# Sequence changes in a minibinder against a bacterial DNA polymerase

The target was a bacterial DNA-directed DNA polymerase, possibly just one domain of it.

Target sequence: MEAATKHRVILHLDMDAFYASVEQRDHPELRGMPVIVGSPPTQRGVVAAASYEARRFGVRSAMPSVTAGRLCPAGVFVRPRMEAYQAESRAIMAVVRALAGERIQQVSVDEAYVDVTESRPFGTADEALEAALPLTRSLKLTIRERRGLSASIGVASNKLLAKLASDFEKPDGLTLIR

Starting binder: GVEAQKAANTAEMKDLLNQMLELKAHPDKISDDTKDLLGGLTRQQVENFAKQFKTYTVEQQDKMLGIMRKELAKARQ

Backbone model:
Amino acid sequence: MEAATKHRVILHLDMDAFYASVEQRDHPELRGMPVIVGSPPTQRGVVAAASYEARRFGVRSAMPSVTAGRLCPAGVFVRPRMEAYQAESRAIMAVVRALAGERIQQVSVDEAYVDVTESRPFGTADEALEAALPLTRSLKLTIRERRGLSASIGVASNKLLAKLASDFEKPDGLTLIR
Amino acid sequence: GVEAQKAANTAEMKDLLNQMLELKAHPDKISDDTKDLLGGLTRQQVENFAKQFKTYTVEQQDKMLGIMRKELAKARQ
């Protein structure tokens, strides 16, 4: 007697430029601006996060703030509000739990794997992956509507490929790797 | 040119993923977190992904290669 085979379906949720997007949500005058969360460019320190506007100038996380200031002279530097980001992360994970269940592995404040494998087998592995797309779209929509933030989500049969999938189209991406 | 760069990038991605498959085959030499990350990776998935990866832009390919190099380095520690 062959056992029924479950087709693994993993989501990788990755918040788009998380700290910077929270700052842009909370401070409308920063929307559309190159926002750099971190130490000011006149002090020792590093970039914690950069908005997509700032990333176009080559600004990246962990970069010295002095270097980021030279690359992006118009960049608006904001100090991190870590309690706000942690509270926001908890709110986002509550949305994920409500819609996708409890099989969540949060790997950082802005990143989680969600195992949405059904208890019953689907036909093919591809069909199982595609069946998760409505849920994935609902996650992205609900996070945007309730929190005012966007996420990029990758869908795949394993964690490694789901992580790569979430990077394929950012910001606000949804990518399935078969 | 662009096609030569994409071919080189695709060859590197396949190599990195094959190294991940090698680590998966030796679970006594990797952490529990790495075992969990690699648990569902198959050779068929590596081949399928290589086909998709070829269609990405060089910028997308470079970004993904960077992530894979980092994950592989972490997995070997």

All structures and effects on binding described here were predicted by computer, not measured.

## p.Gln45Arg

Binder Gln45, in helix 3, hydrogen-bonded to target Asn158. The modeled complex suggested that p.Gln45Arg left binding about the same, so the starting binder remained the template. Arginine formed a salt bridge with target Asp126 and lay against Arg178, hydrogen-bonding to its backbone. These contacts may simply have offset the bond it gave up.

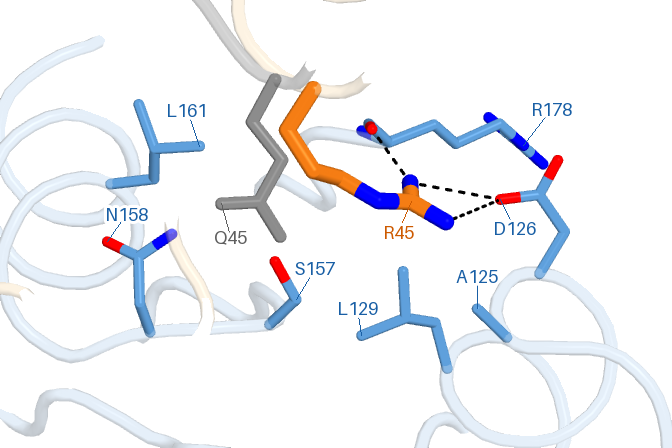
p.Gln45Arg (old side chain gray, new orange) with target residues in blue, including Asp126, Asn158 and Arg178. In every panel, a dashed line is a polar contact in that particular model; only those that persist from model to model count as bonds in the text.

## p.Leu38Arg/p.Phe49Met

Binder Leu38, in helix 2, grazed target Leu160, while Phe49, in helix 3, packed against Leu161, Leu164 and Ile177. Following p.Leu38Arg/p.Phe49Met, predicted binding was greatly reduced, and the pair was dropped. Arginine found no steady partner, and methionine kept only Ile177. Thinner coverage of this hydrophobic patch was a plausible cause, though either change could have been responsible.

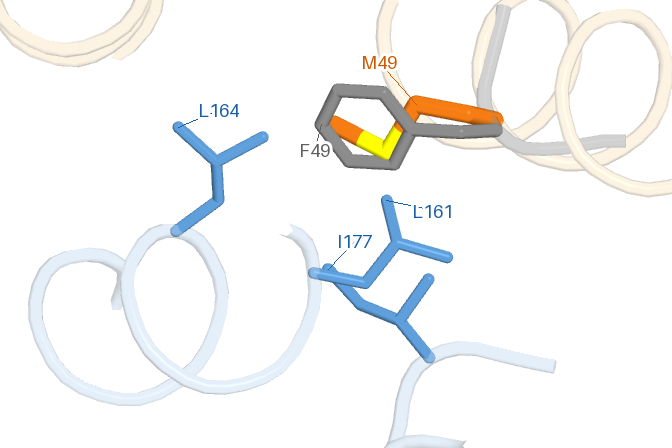
p.Phe49Met with target Leu161, Leu164 and Ile177.

## p.Gly40Val/p.Gln60Tyr

Binder loop residue Gly40 brushed target Arg8 and Asn158, and Gln60, in helix 4, rested on Phe168. The binder bearing p.Gly40Val/p.Gln60Tyr was predicted to engage the target far less tightly than the template, which stayed. Valine only skimmed Asn158, tyrosine hardly reached Phe168, and binder Gln45 switched from Asn158 to Ser157. Valine may have strained the loop, or tyrosine may have fitted poorly.

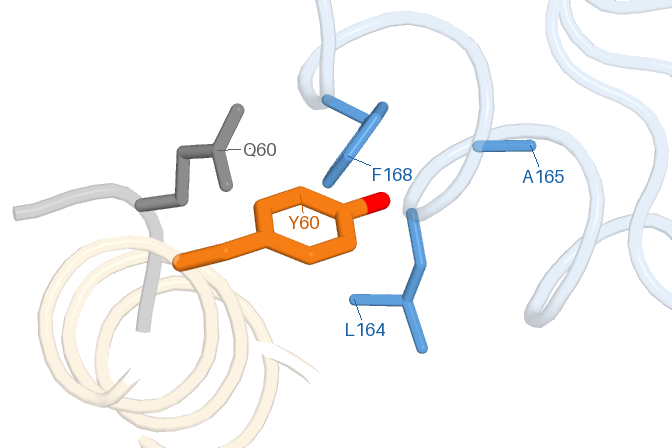
p.Gln60Tyr with target Leu164, Ala165 and Phe168.

## p.Met68Gln

Binder Met68, in helix 4, lay against target Leu160 and Leu164. With p.Met68Gln engineered in, the binder was expected to be an essentially unchanged partner, and the template was kept. Glutamine made only glancing contact with those leucines, and nearby packing thinned. New contacts from binder Gln45 to target Ser157 and Leu161 may have compensated.

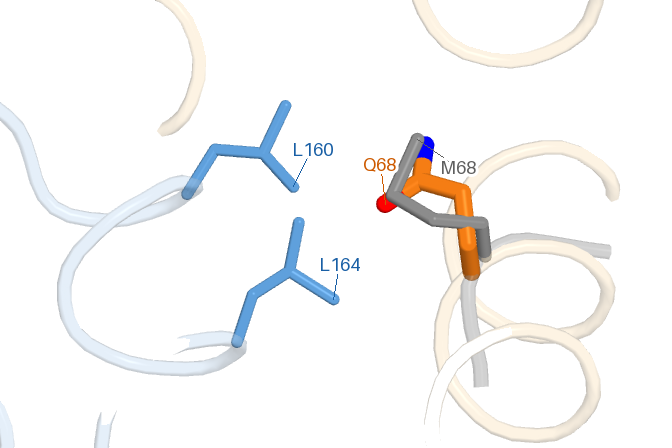
p.Met68Gln with target Leu160 and Leu164.

## p.Gln45Lys

This design replaced binder Gln45, the hydrogen-bond partner of target Asn158, with lysine. Modeling suggested that p.Gln45Lys made little difference to binding, and it was not adopted. Lysine just brushed target Ser157, while binder Leu37 and Gln52 gained hydrogen bonds to the target backbone. Together with the arginine result, this implied that the Asn158 bond was replaceable.

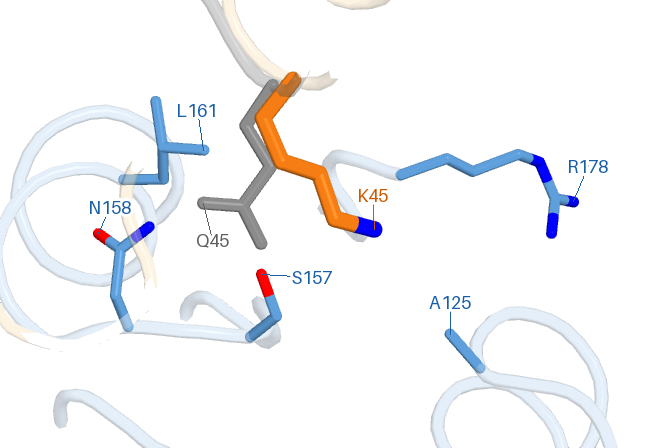
p.Gln45Lys with target Ser157, Asn158, Leu161 and Arg178.

## p.Asp15Glu/p.Leu17His

In binder helix 1, Asp15 had no steady target contact and Leu17 lightly touched target Leu160. After p.Asp15Glu/p.Leu17His, predicted binding was enhanced, and this design became the template. Glu15 stayed clear of the target, while His17 skimmed Leu160, Leu161 and Leu164. Elsewhere, binder Gln45 bonded to Ser157, Gln52 bonded to the Leu176 backbone, and Glu71 gained packing on Leu164 as Phe49 lost it. The benefit may have been indirect, and neither change could be credited alone.

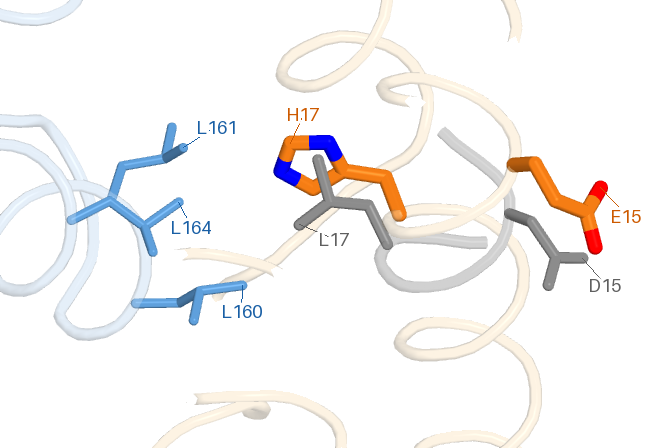
p.Asp15Glu/p.Leu17His with target Leu160, Leu161 and Leu164.

## p.Met20Lys

Binder Met20, in helix 1, packed against target Leu160. The binder carrying p.Met20Lys was predicted to hold the target far less tightly than the template and was discarded. It could not be placed reliably on the target, so its contacts were unknown. Burying a charge against leucine would probably have been costly.

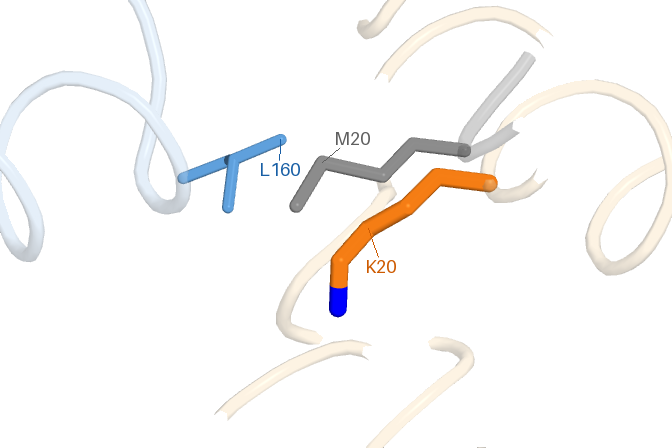
p.Met20Lys with target Leu160.

## p.Met20Phe

Here the same binder methionine, resting on target Leu160, became phenylalanine. With p.Met20Phe built in, the target was expected to find the binder a tighter partner, and the change entered the template. Phe20 still packed on Leu160. Its broad, rigid ring probably covered the leucine better than flexible methionine had.

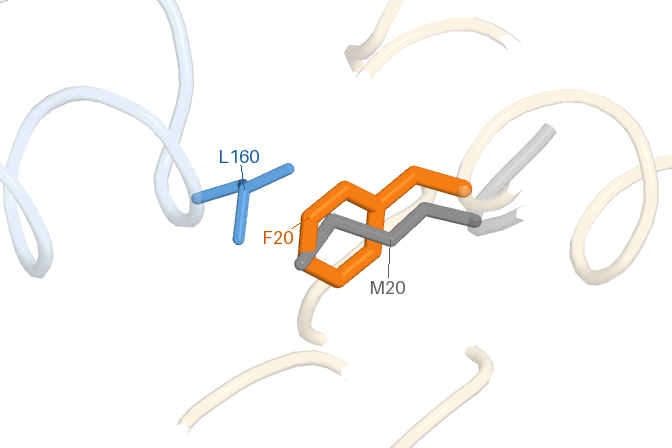
p.Met20Phe with target Leu160.

## p.Leu38Glu

In this template, binder Leu38 packed against target Leu160. The modeled complex indicated that p.Leu38Glu loosened binding sharply, so leucine stayed. Glutamate formed a salt bridge with target Lys159, but neither it nor binder Leu37 packed on Leu160 any longer. An ion pair was apparently poor payment for the lost hydrophobic cover.

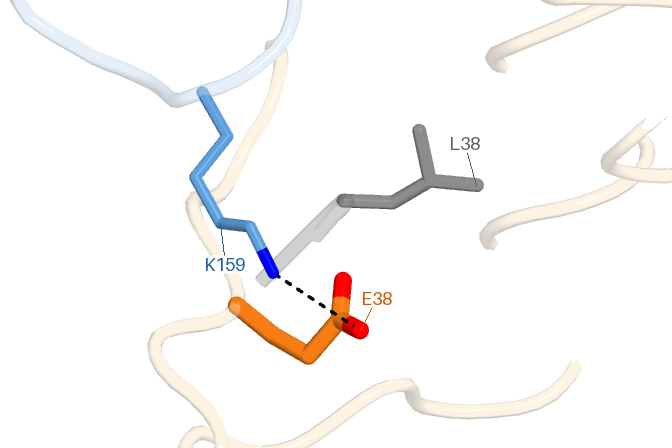
p.Leu38Glu with target Lys159, the old binder laid onto the new pose.

## p.Phe20Tyr/p.Leu37Val

Binder Phe20 sat on target Leu160. Leu37, in helix 2, packed against Lys159 and Leu160 and shared a backbone-to-backbone hydrogen bond with the latter. Following p.Phe20Tyr/p.Leu37Val, computed binding was about unaltered, and the template stood. Both new residues packed on Leu160, and valine kept the backbone bond while losing Lys159. Preserving the contacts with Leu160 seemed to be enough.

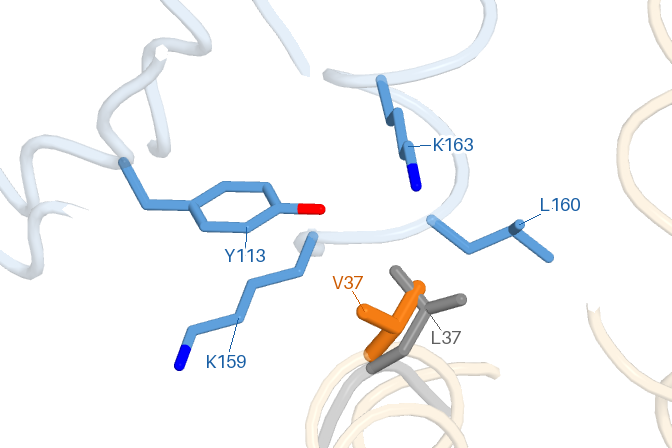
p.Leu37Val with target Tyr113, Lys159, Leu160 and Lys163.

## p.Lys74Glu

Binder Lys74, in helix 4, sat close to the like charge of target Lys163. The binder bearing p.Lys74Glu was predicted to bind about as tightly as the template, so the change was left out. Glutamate made no steady contact, although binder Lys70 gained a salt bridge with target Asp167. Water may have screened these charges enough that they mattered little.

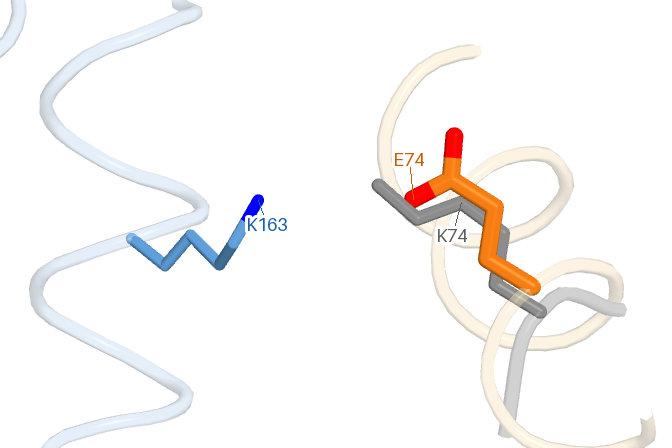
p.Lys74Glu with target Lys163.

## p.Leu41Lys/p.Gln45Val

Binder loop residue Leu41 packed against target Leu160, and Gln45 hydrogen-bonded to Ser157 and Asn158. With p.Leu41Lys/p.Gln45Val introduced, the binder was expected to be a looser partner, and the pair was set aside. Lysine had no steady contact, while valine packed on target Leu161 but could not make glutamine's bonds. Several hydrogen bonds elsewhere also went, though others formed. Uncovering Leu160 was a likely cost, but the two changes were not separated.

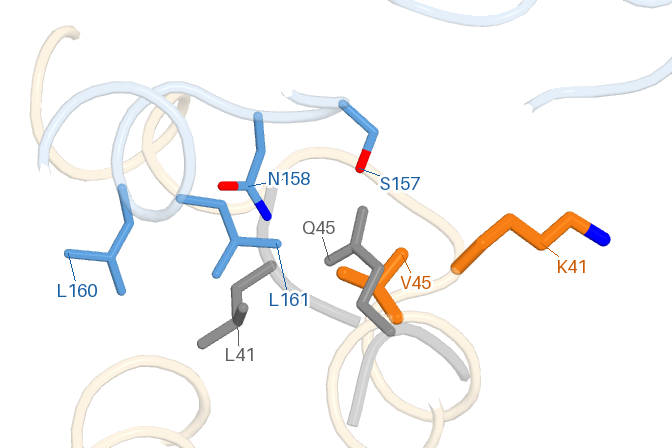
p.Leu41Lys/p.Gln45Val with target Ser157, Asn158, Leu160 and Leu161.

## p.Asp36Glu

Binder Asp36, in helix 2, hydrogen-bonded to target Gln105 and packed against Lys159, forming a salt bridge with it. Modeling suggested that p.Asp36Glu greatly loosened binding relative to the template, and aspartate was retained. Glutamate kept Lys159 and added a salt bridge to target Arg8, but lost Gln105, while binder Gln52 lost its bond to the Leu176 backbone. The longer side chain may have shifted the binder, though the contacts did not fully explain so large a drop.

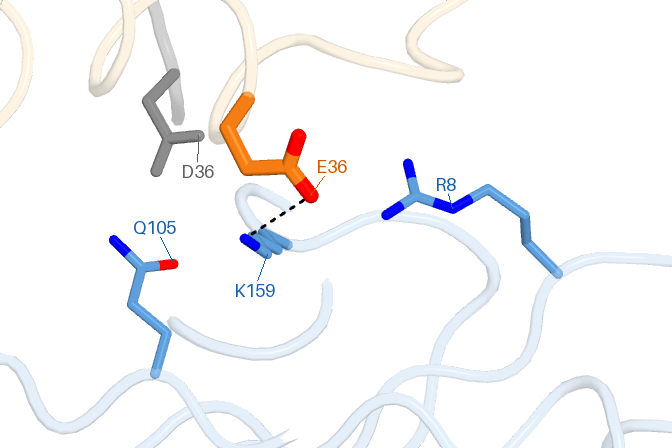
p.Asp36Glu with target Arg8, Gln105 and Lys159.

## p.Gln52Met

Binder Gln52, in helix 3, hydrogen-bonded to the backbone of target Leu176 and Arg178 and packed against Ile177. After p.Gln52Met, predicted binding fell steeply, and the template was unchanged. Methionine only grazed Ile177, and binder Asp36 and Lys63 lost their bonds to Gln105 and Phe168, respectively. Glutamine's amide had probably anchored the binder to this target strand in a way methionine could not.

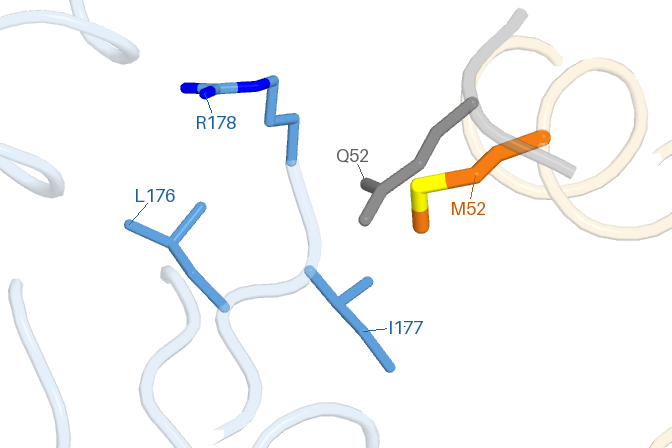
p.Gln52Met with target Leu176, Ile177 and Arg178.

## p.Tyr56Trp

Binder Tyr56, in the loop between helices 3 and 4, packed against target Phe168. The binder carrying p.Tyr56Trp was predicted to engage the target more tightly than the template, and the change was kept. Tryptophan had the same partner, so its larger ring system presumably buried Phe168 more fully.

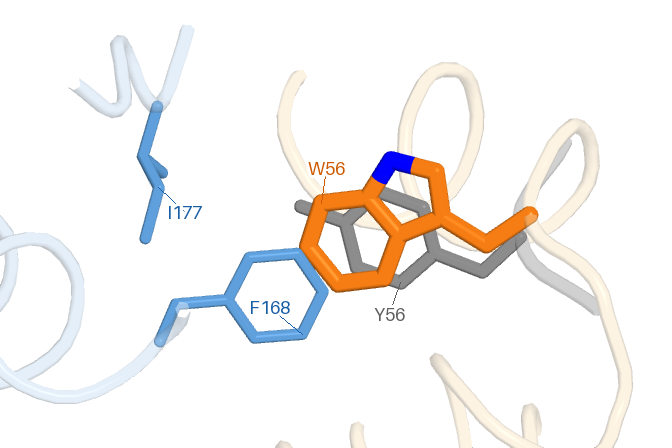
p.Tyr56Trp with target Phe168 and Ile177.

## What the predictions favor against this target

The best design carried p.Asp15Glu/p.Leu17His/p.Met20Phe/p.Tyr56Trp. It had a confidently modeled interface and was predicted to bind far better than the starting binder.

Final binder: GVEAQKAANTAEMKELHNQFLELKAHPDKISDDTKDLLGGLTRQQVENFAKQFKTWTVEQQDKMLGIMRKELAKARQ

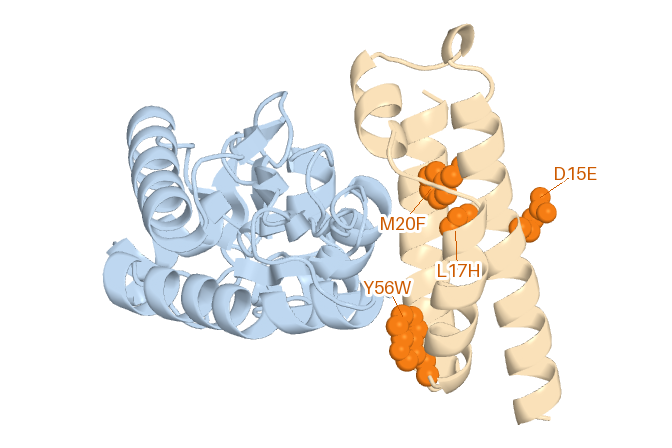
The whole final complex, with the target pale blue, the binder pale orange and side chains differing from the start as orange spheres.

The predictions favored hydrophobic cover along the target helix from Leu160 to Phe168. Target Leu160 was best served by an aromatic ring at binder position 20 and aliphatic side chains at 37, 38 and 41. Binder Phe49 covered target Leu161 and Ile177, while Met64, Ile67 and Met68 covered Leu164. Target Phe168 favored tryptophan at binder position 56, with Gln60 and Lys63 also packing there. Glu15 and His17 helped as a pair, for unclear reasons.

Around this core, the models favored precisely sized polar groups: binder Asp36 for target Gln105 and Lys159, and binder Gln52 for the backbone of Leu176 and Arg178. Binder positions 45, 68 and 74 tolerated other polar residues without gain.

The predictions argued against charges at binder positions 20 and 38 (and probably 41), lengthening Asp36, and removing the amide of Gln52. New salt bridges did not improve predicted binding, whereas larger rings on existing hydrophobic contacts at positions 20 and 56 did.